# Nanobody variants against an actinomycete immunity protein

## The starting design and its site

The starting design was a 126-residue nanobody modelled across a helix, strands and loops of immunity protein 51, from an actinomycete polymorphic toxin system. All structures and changes in binding were computed, and none was measured in an experiment.

Target: MGDEPLIQRDIGDARAVFMIAPGEVDEASNLDLFLTLADGSRWSATVLTLADLEAIWKRWEVSGECLSGRYFHCPDLLLVREAGIDSICEVLEDILANGGPEGDLVRLDEDGGVG

Starting nanobody: QVQLVESGGGLVQPGGSLRLSCAASGFSFQIRGMNWVRQPPGKGLEWVSGIDPDGSDTTYADSVEGRFTIIRDNDKKMVYLQMTSLKTEDTAVYYCAKDFNGDSPGYLEALLKSSEGQGTQVTVSS

The two are predicted to dock like this:
Amino acid sequence: MGDEPLIQRDIGDARAVFMIAPGEVDEASNLDLFLTLADGSRWSATVLTLADLEAIWKRWEVSGECLSGRYFHCPDLLLVREAGIDSICEVLEDILANGGPEGDLVRLDEDGGVG
Amino acid sequence: QVQLVESGGGLVQPGGSLRLSCAASGFSFQIRGMNWVRQPPGKGLEWVSGIDPDGSDTTYADSVEGRFTIIRDNDKKMVYLQMTSLKTEDTAVYYCAKDFNGDSPGYLEALLKSSEGQGTQVTVSS
Repeated sequence: MGDEPLIQRDIGDARAVFMIAPGEVDEASNLDLFLTLADGSRWSATVLTLADLEAIWKRWEVSGECLSGRYFHCPDLLLVREAGIDSICEVLEDILANGGPEGDLVRLDEDGGVG
Repeated sequence: QVQLVESGGGLVQPGGSLRLSCAASGFSFQIRGMNWVRQPPGKGLEWVSGIDPDGSDTTYADSVEGRFTIIRDNDKKMVYLQMTSLKTEDTAVYYCAKDFNGDSPGYLEALLKSSEGQGTQVTVSS
């Protein structure tokens, strides 16, 4: 039952790994994902909804980060309207069908090149 | 490029103290909780402590509660583990890792799979 510690999905020939435990799929958001293409390249995204972003900004109003929430910067941001692993997979499918992941996700490298 | 770099380990006598550091880069540190995980010699992974993104909520394994303190500095993108009253049982390689939502089986393995750190060795012996 616990053989797979993380949720994984096939996106065509690519494989997505979502940094969330298997029991948490329906409303998943505010998570990291990694996409591995058939050629072995690895890509990342930080998936947020607008509600996630609002919650982050409310937290920063207290902590003072980013001028107390006056801006948000996340290099690998993928902002989605709908939470949930299935919904995010549809987004990833569209990205790959439209010439991604270059320009939409951030490439990971072993030696020098996150981002 | 390494995303998480642990340091501060060393050899210490029982009852001693150490402070571990973890330097983070390559992600939005301020939006993620962080954890310390350790691997004792010849044993599996053991969760040690966690801290939420703004540092206001901390958690500890029963075996270290009252002796260890997790701290983060979001301006410097650093996580620390202040260890006191060290015991021989605390001997392990210590890793820091990004948090994720979940508490299912394999959580610790998943935490380390998201990390590229080599860990820092803590040895507590007489």

Numbering ran sequentially along each chain, without an antibody scheme. In the first binding loop (CDR1), binder I31 lay against target I56, W60 and F72, while binder R32 formed a salt bridge with target D32. In CDR2, binder P53 and D54 met target R59 on the helix. In CDR3, binder K98 also paired with target D32, and binder F100 rested on target L6, M19 and I20. Each trial mutated the incumbent, the best design so far, and was compared with it.

## CDR1 and the middle of CDR3

Trial 1, I31Q+P105M, replaced the isoleucine facing target I56, W60 and F72, and a CDR3 proline with no stable partner. Predicted affinity fell sharply, and the variant could not be placed reliably on the target. A polar amide probably suited that hydrophobic patch poorly, although the mutations were not separated.

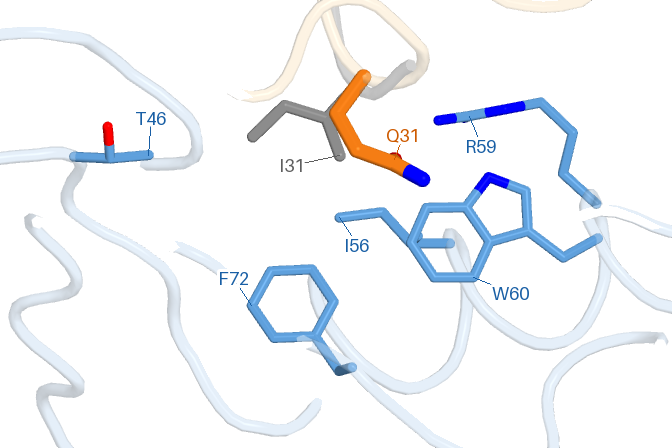
I31Q, overlaid on the incumbent's pose near target I56, W60 and F72, with the old side chain gray, the new one orange and target residues blue. Dashes in these pictures mark polar contacts in a single prediction; a bond that most other predictions lack is treated as absent in the text.

Trial 2, I31M+G106N, changed the same isoleucine along with a glycine that grazed target P5. Again the fall in predicted affinity was large, with no dependable pose. Methionine is nonpolar, so the patch may have needed isoleucine's branched shape, or CDR3 may have accommodated the asparagine badly.

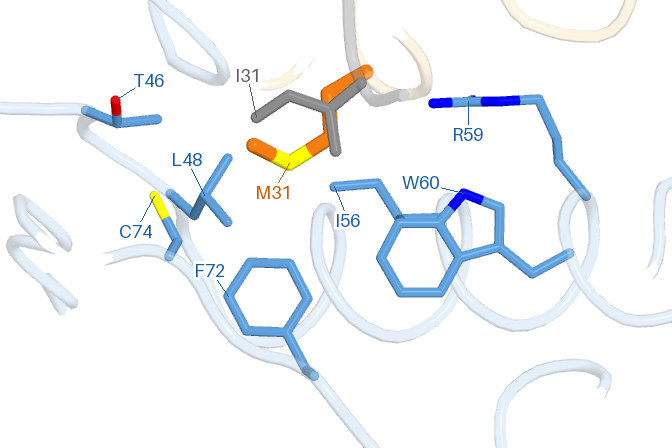
I31M beside target I56, W60, F72 and C74.

In trial 3, S28D+R32T, the original serine had hydrogen-bonded to the backbone of target H73 and touched C74. The arginine had hydrogen-bonded to target N30 and the L31 backbone, besides pairing with D32. Predicted affinity fell steeply, leaving the new contacts uncertain. Threonine lacks arginine's reach and charge, and the added aspartate may have been unwelcome near an acidic site.

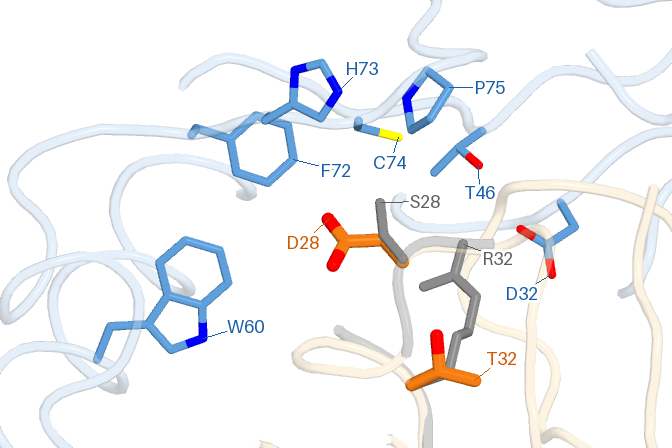
S28D+R32T on the incumbent's pose, with target D32, H73 and C74.

Trial 4, R32T+P105Y+S114N, removed that arginine, the unengaged proline and a serine lying against target M19. A large fall in predicted affinity followed, and no convincing complex emerged. Loss of the arginine's polar network was a plausible cause shared with trial 3.

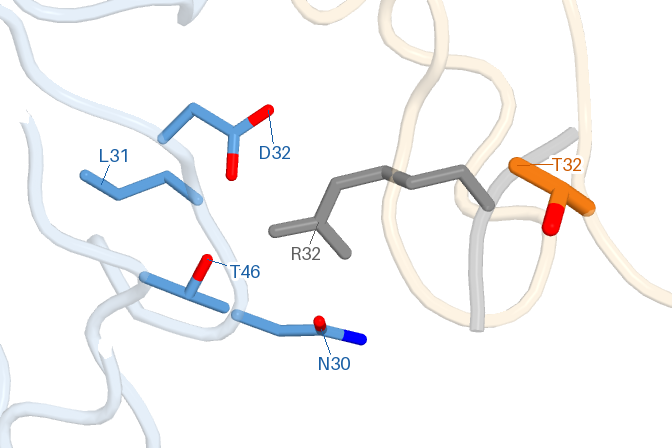
R32T near target N30, L31 and D32.

Trial 5, G102S+P105N, altered only CDR3, where the glycine brushed target A21 and the proline had no lasting contact. Predicted affinity fell. The pose was uncertain, and the sparse original contacts did not explain the result. Because glycine and proline strongly influence backbone geometry, the loop may have changed shape.

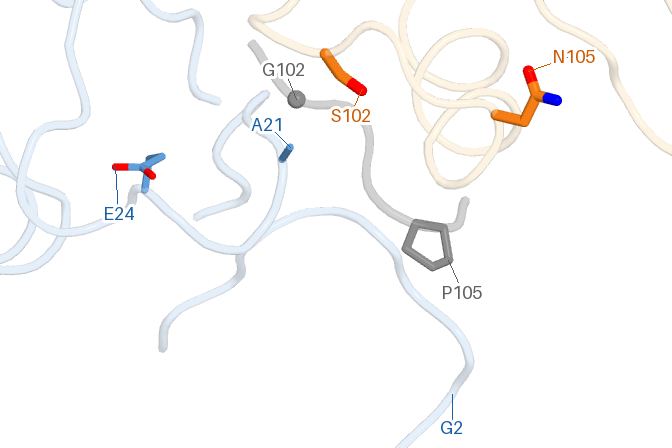
G102S+P105N with target G2, A21 and E24.

## The target's helix, central strand and adjoining loops

Trial 6, R32T+D54N+N101D, changed the partner of target D32, an aspartate touching target R59, and an asparagine joined to target A21 by a backbone hydrogen bond. Predicted affinity fell far below the incumbent's, and the binding geometry was unresolved. An aspartate could in principle retain the backbone bond, which made the missing arginine the likelier cause.

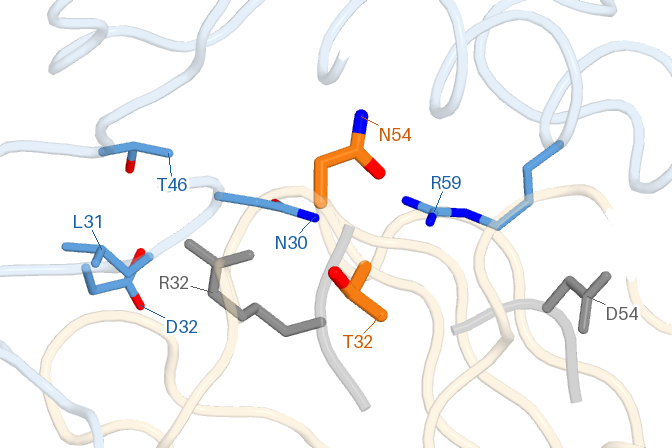
R32T+D54N with target N30, D32 and R59.

Trial 7, R32K+S104T, put a different cation opposite target N30, L31 and D32 and replaced a serine with no regular contact. Predicted affinity fell sharply, with no trustworthy placement. Charge alone may have been insufficient, since lysine cannot reproduce the hydrogen bonds of arginine's flat guanidinium group. An effect of S104T could not be excluded.

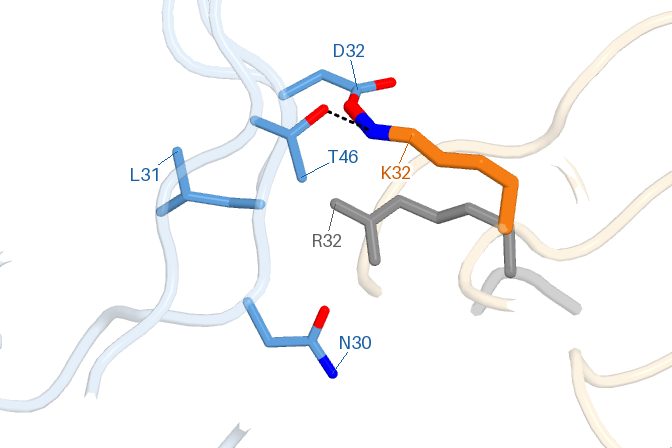
R32K opposite target N30, L31 and D32.

Trial 8, Q30Y+I31W+R32Q, replaced a glutamine touching target W60 and E65, the isoleucine on the hydrophobic patch and the salt-bridging arginine. The result was a steep fall in predicted affinity without a reliable structure. The aromatic rings may have crowded the helix, while neutral glutamine could not supply the salt bridge.

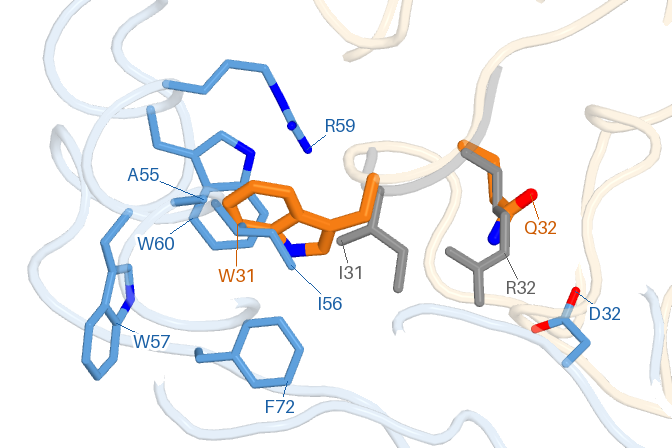
I31W+R32Q on the incumbent's pose, with target D32, I56, W60 and F72.

In trial 9, F100L+G102D+P105E, the ring resting on target L6, M19 and I20 was exchanged along with the glycine and proline of trial 5. Predicted affinity fell, and new contacts could not be assigned. Reduced hydrophobic coverage, altered loop geometry and added negative charge were all possible causes.

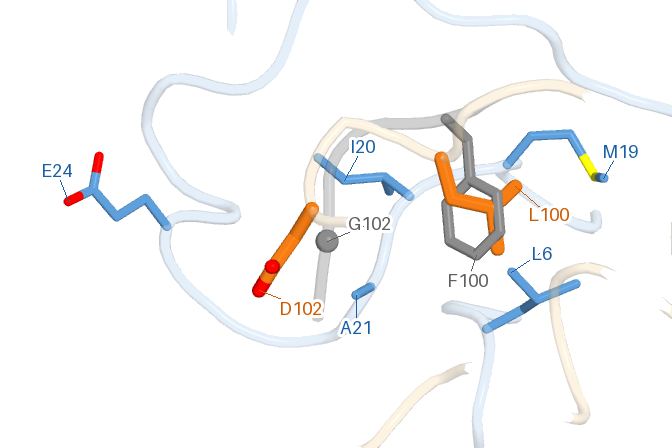
F100L+G102D beside target L6, M19, I20 and A21.

Trial 10, G26Y+P53Y, replaced a CDR1 glycine with no consistent partner and the proline against target R59. Predicted affinity rose, and the variant became the incumbent. Binder Y53 lay against both target I56 and R59, whereas binder Y26 only skimmed target D32. Binder F27 gained contact with target P75, D76 and V106, while binder Q30 and D54 lost their packing. Broader coverage of the helix and a resettled CDR1 may both have contributed.

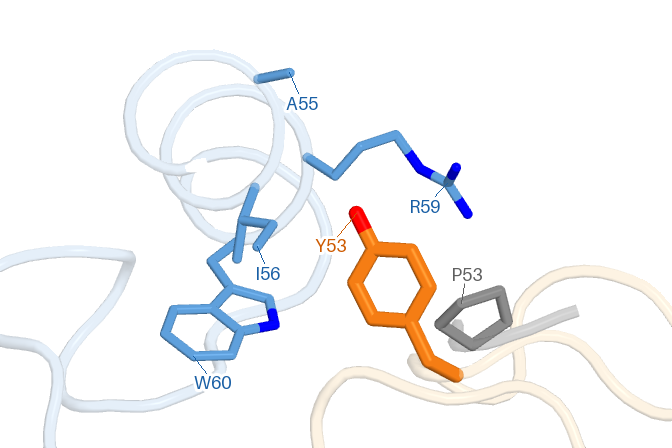
P53Y beside target A55, I56, R59 and W60.

Trial 11, R32L+F100I, substituted aliphatic residues for the arginine on target N30, L31 and D32 and the ring on target L6, M19 and I20. Against the new incumbent, predicted affinity fell heavily, and no credible pose was found. Leucine offered the target's carboxylate no partner, and isoleucine probably covered less surface than phenylalanine.

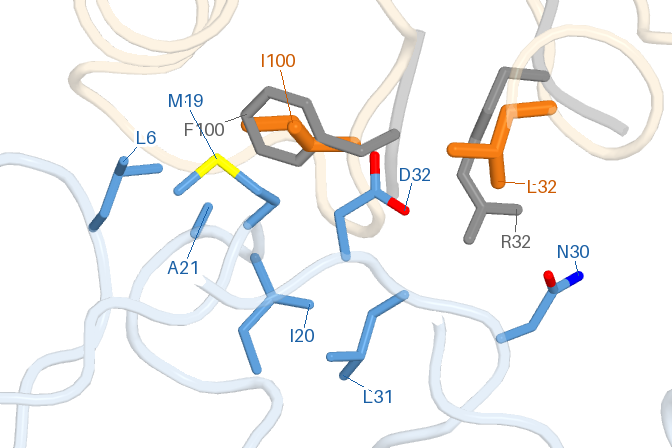
R32L+F100I with target L6, M19, I20, N30 and D32.

## The end of CDR3 and the edge of CDR1

Trial 12 combined G106L+Y107F+S114F. The glycine had grazed target P5, the tyrosine had no stable contact, and the serine had touched target M19. Predicted affinity rose, and all three mutations were carried forward. In a shifted pose, binder F114 covered target V17, M19 and F34, binder F107 met target P5 and A21, and binder L106 found no steady partner. Binder Q1 gained packing against target V106 and backbone hydrogen bonds with target R107 and D109, while binder F27 lost its packing. Greater burial of nonpolar surface was a likely reason, though no single mutation could be credited.

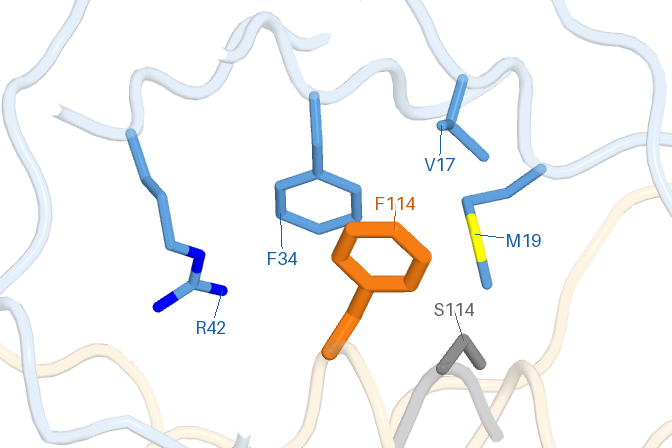
S114F among target V17, M19, F34 and R42.

Trial 13, F27E+N101H+F114H, changed a ring lightly touching target T46, P75 and D76, an asparagine backbone-bonded to target M19 and A21, and the ring on target V17, M19 and F34. Predicted affinity fell. The pose moved, with binder E27 against target P75 and D76, binder H101 lacking the backbone bonds, and binder H114 on target L6 and V17. Binder Q1 lost its hold, although binder S28 gained a hydrogen bond to target D32 and binder D52 a salt bridge with target R59. Neighbouring negative charges and a more polar ring on a hydrophobic surface may have added to the cost of the lost bonds.

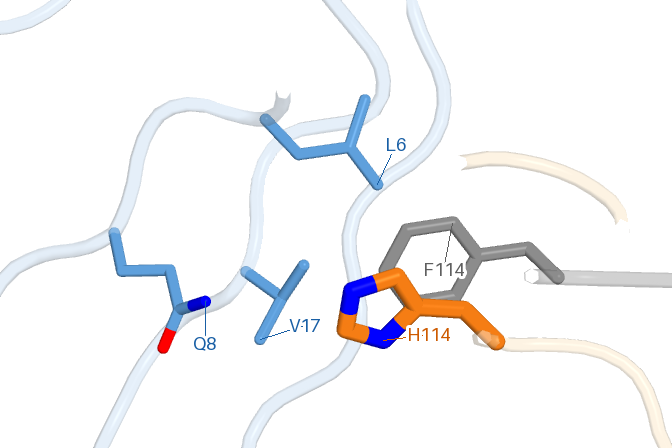
F114H near target L6, Q8 and V17, with the incumbent overlaid on the variant's pose.

Trial 14, S28F+Y53P+F114L, replaced the serine against target F72 and C74, the tyrosine on target R59, and the ring on target V17, M19 and F34. Predicted affinity fell sharply. Binder F28 spread over target W60, F72, H73 and C74, and binder P53 still met target R59. Binder L114 touched target L6, V17 and F34 and hydrogen-bonded through its backbone to target R42, but left target M19. Binder Q1 again lost its contacts, while binder Q3 and Y26 gained others. These mixed changes did not readily explain so large a fall.

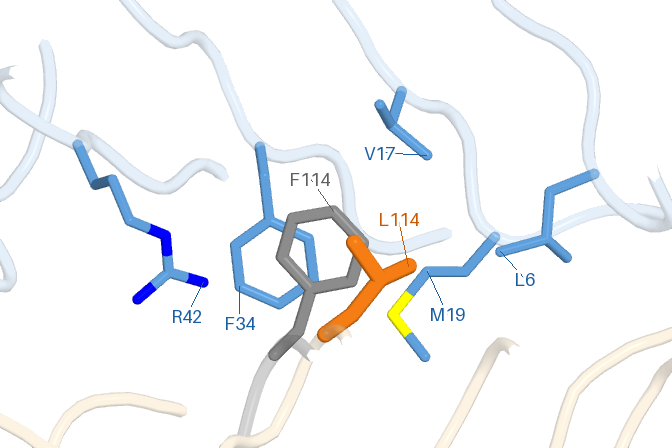
F114L with target L6, V17, M19, F34 and R42.

Trial 15, Y26L+L106Y, exchanged a tyrosine that skimmed target P75, D76 and V106 and a leucine with no persistent contact. Predicted affinity rose, and both mutations were kept. Binder L26 settled against target V106, while binder Y106 remained unengaged. Binder Q1 lost contact with target V106 and R107, and binder R32 lost packing against target D32 but kept the salt bridge. Leucine may have fitted this edge more snugly, though an indirect effect of L106Y remained possible.

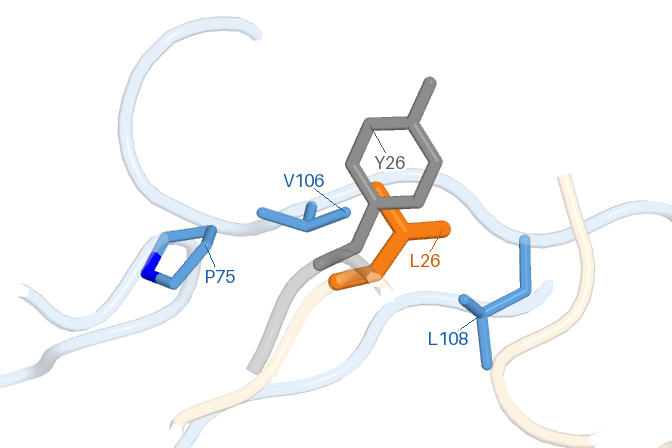
Y26L near target P75, V106 and L108.

## The interface as a whole

The trial 15 variant ranked best overall. It differed from the start by G26L+P53Y+G106Y+Y107F+S114F, and its predicted affinity was far higher, although confidence in the modelled interface was only moderate.

Final nanobody: QVQLVESGGGLVQPGGSLRLSCAASLFSFQIRGMNWVRQPPGKGLEWVSGIDYDGSDTTYADSVEGRFTIIRDNDKKMVYLQMTSLKTEDTAVYYCAKDFNGDSPYFLEALLKFSEGQGTQVTVSS

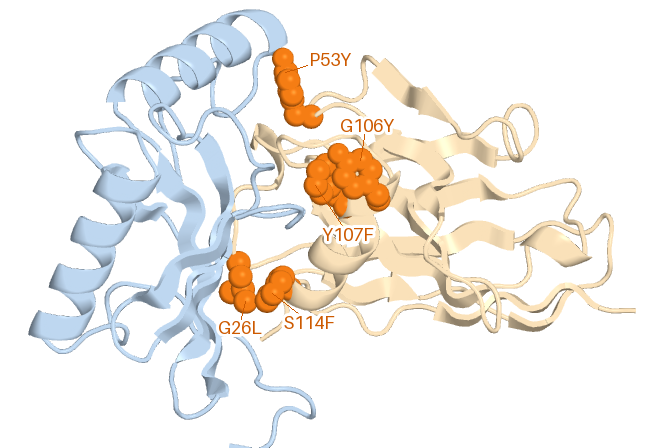
The final complex, with the target pale blue, the binder pale orange and side chains that differ from the start as orange spheres.

The predictions favored a polar centre flanked by hydrophobic contacts. At the centre, binder R32 and K98 paired with target D32. On one side, branched binder I31 and aromatic binder Y53 met the target helix. On the other, binder F100 and F114 laid aromatic rings on the surface around target L6 and M19. Aliphatic binder L26 and backbone hydrogen bonds from binder Q1 and N101 held the edges.

The predictions disfavored every variant that replaced binder I31, R32 or F100, even conservatively, or that altered binder G102 or P105. Variants with histidine or leucine in place of binder F114, or with a newly introduced acidic residue, also ranked lower. Because mutations always came in combination, these preferences for individual positions remained inferences.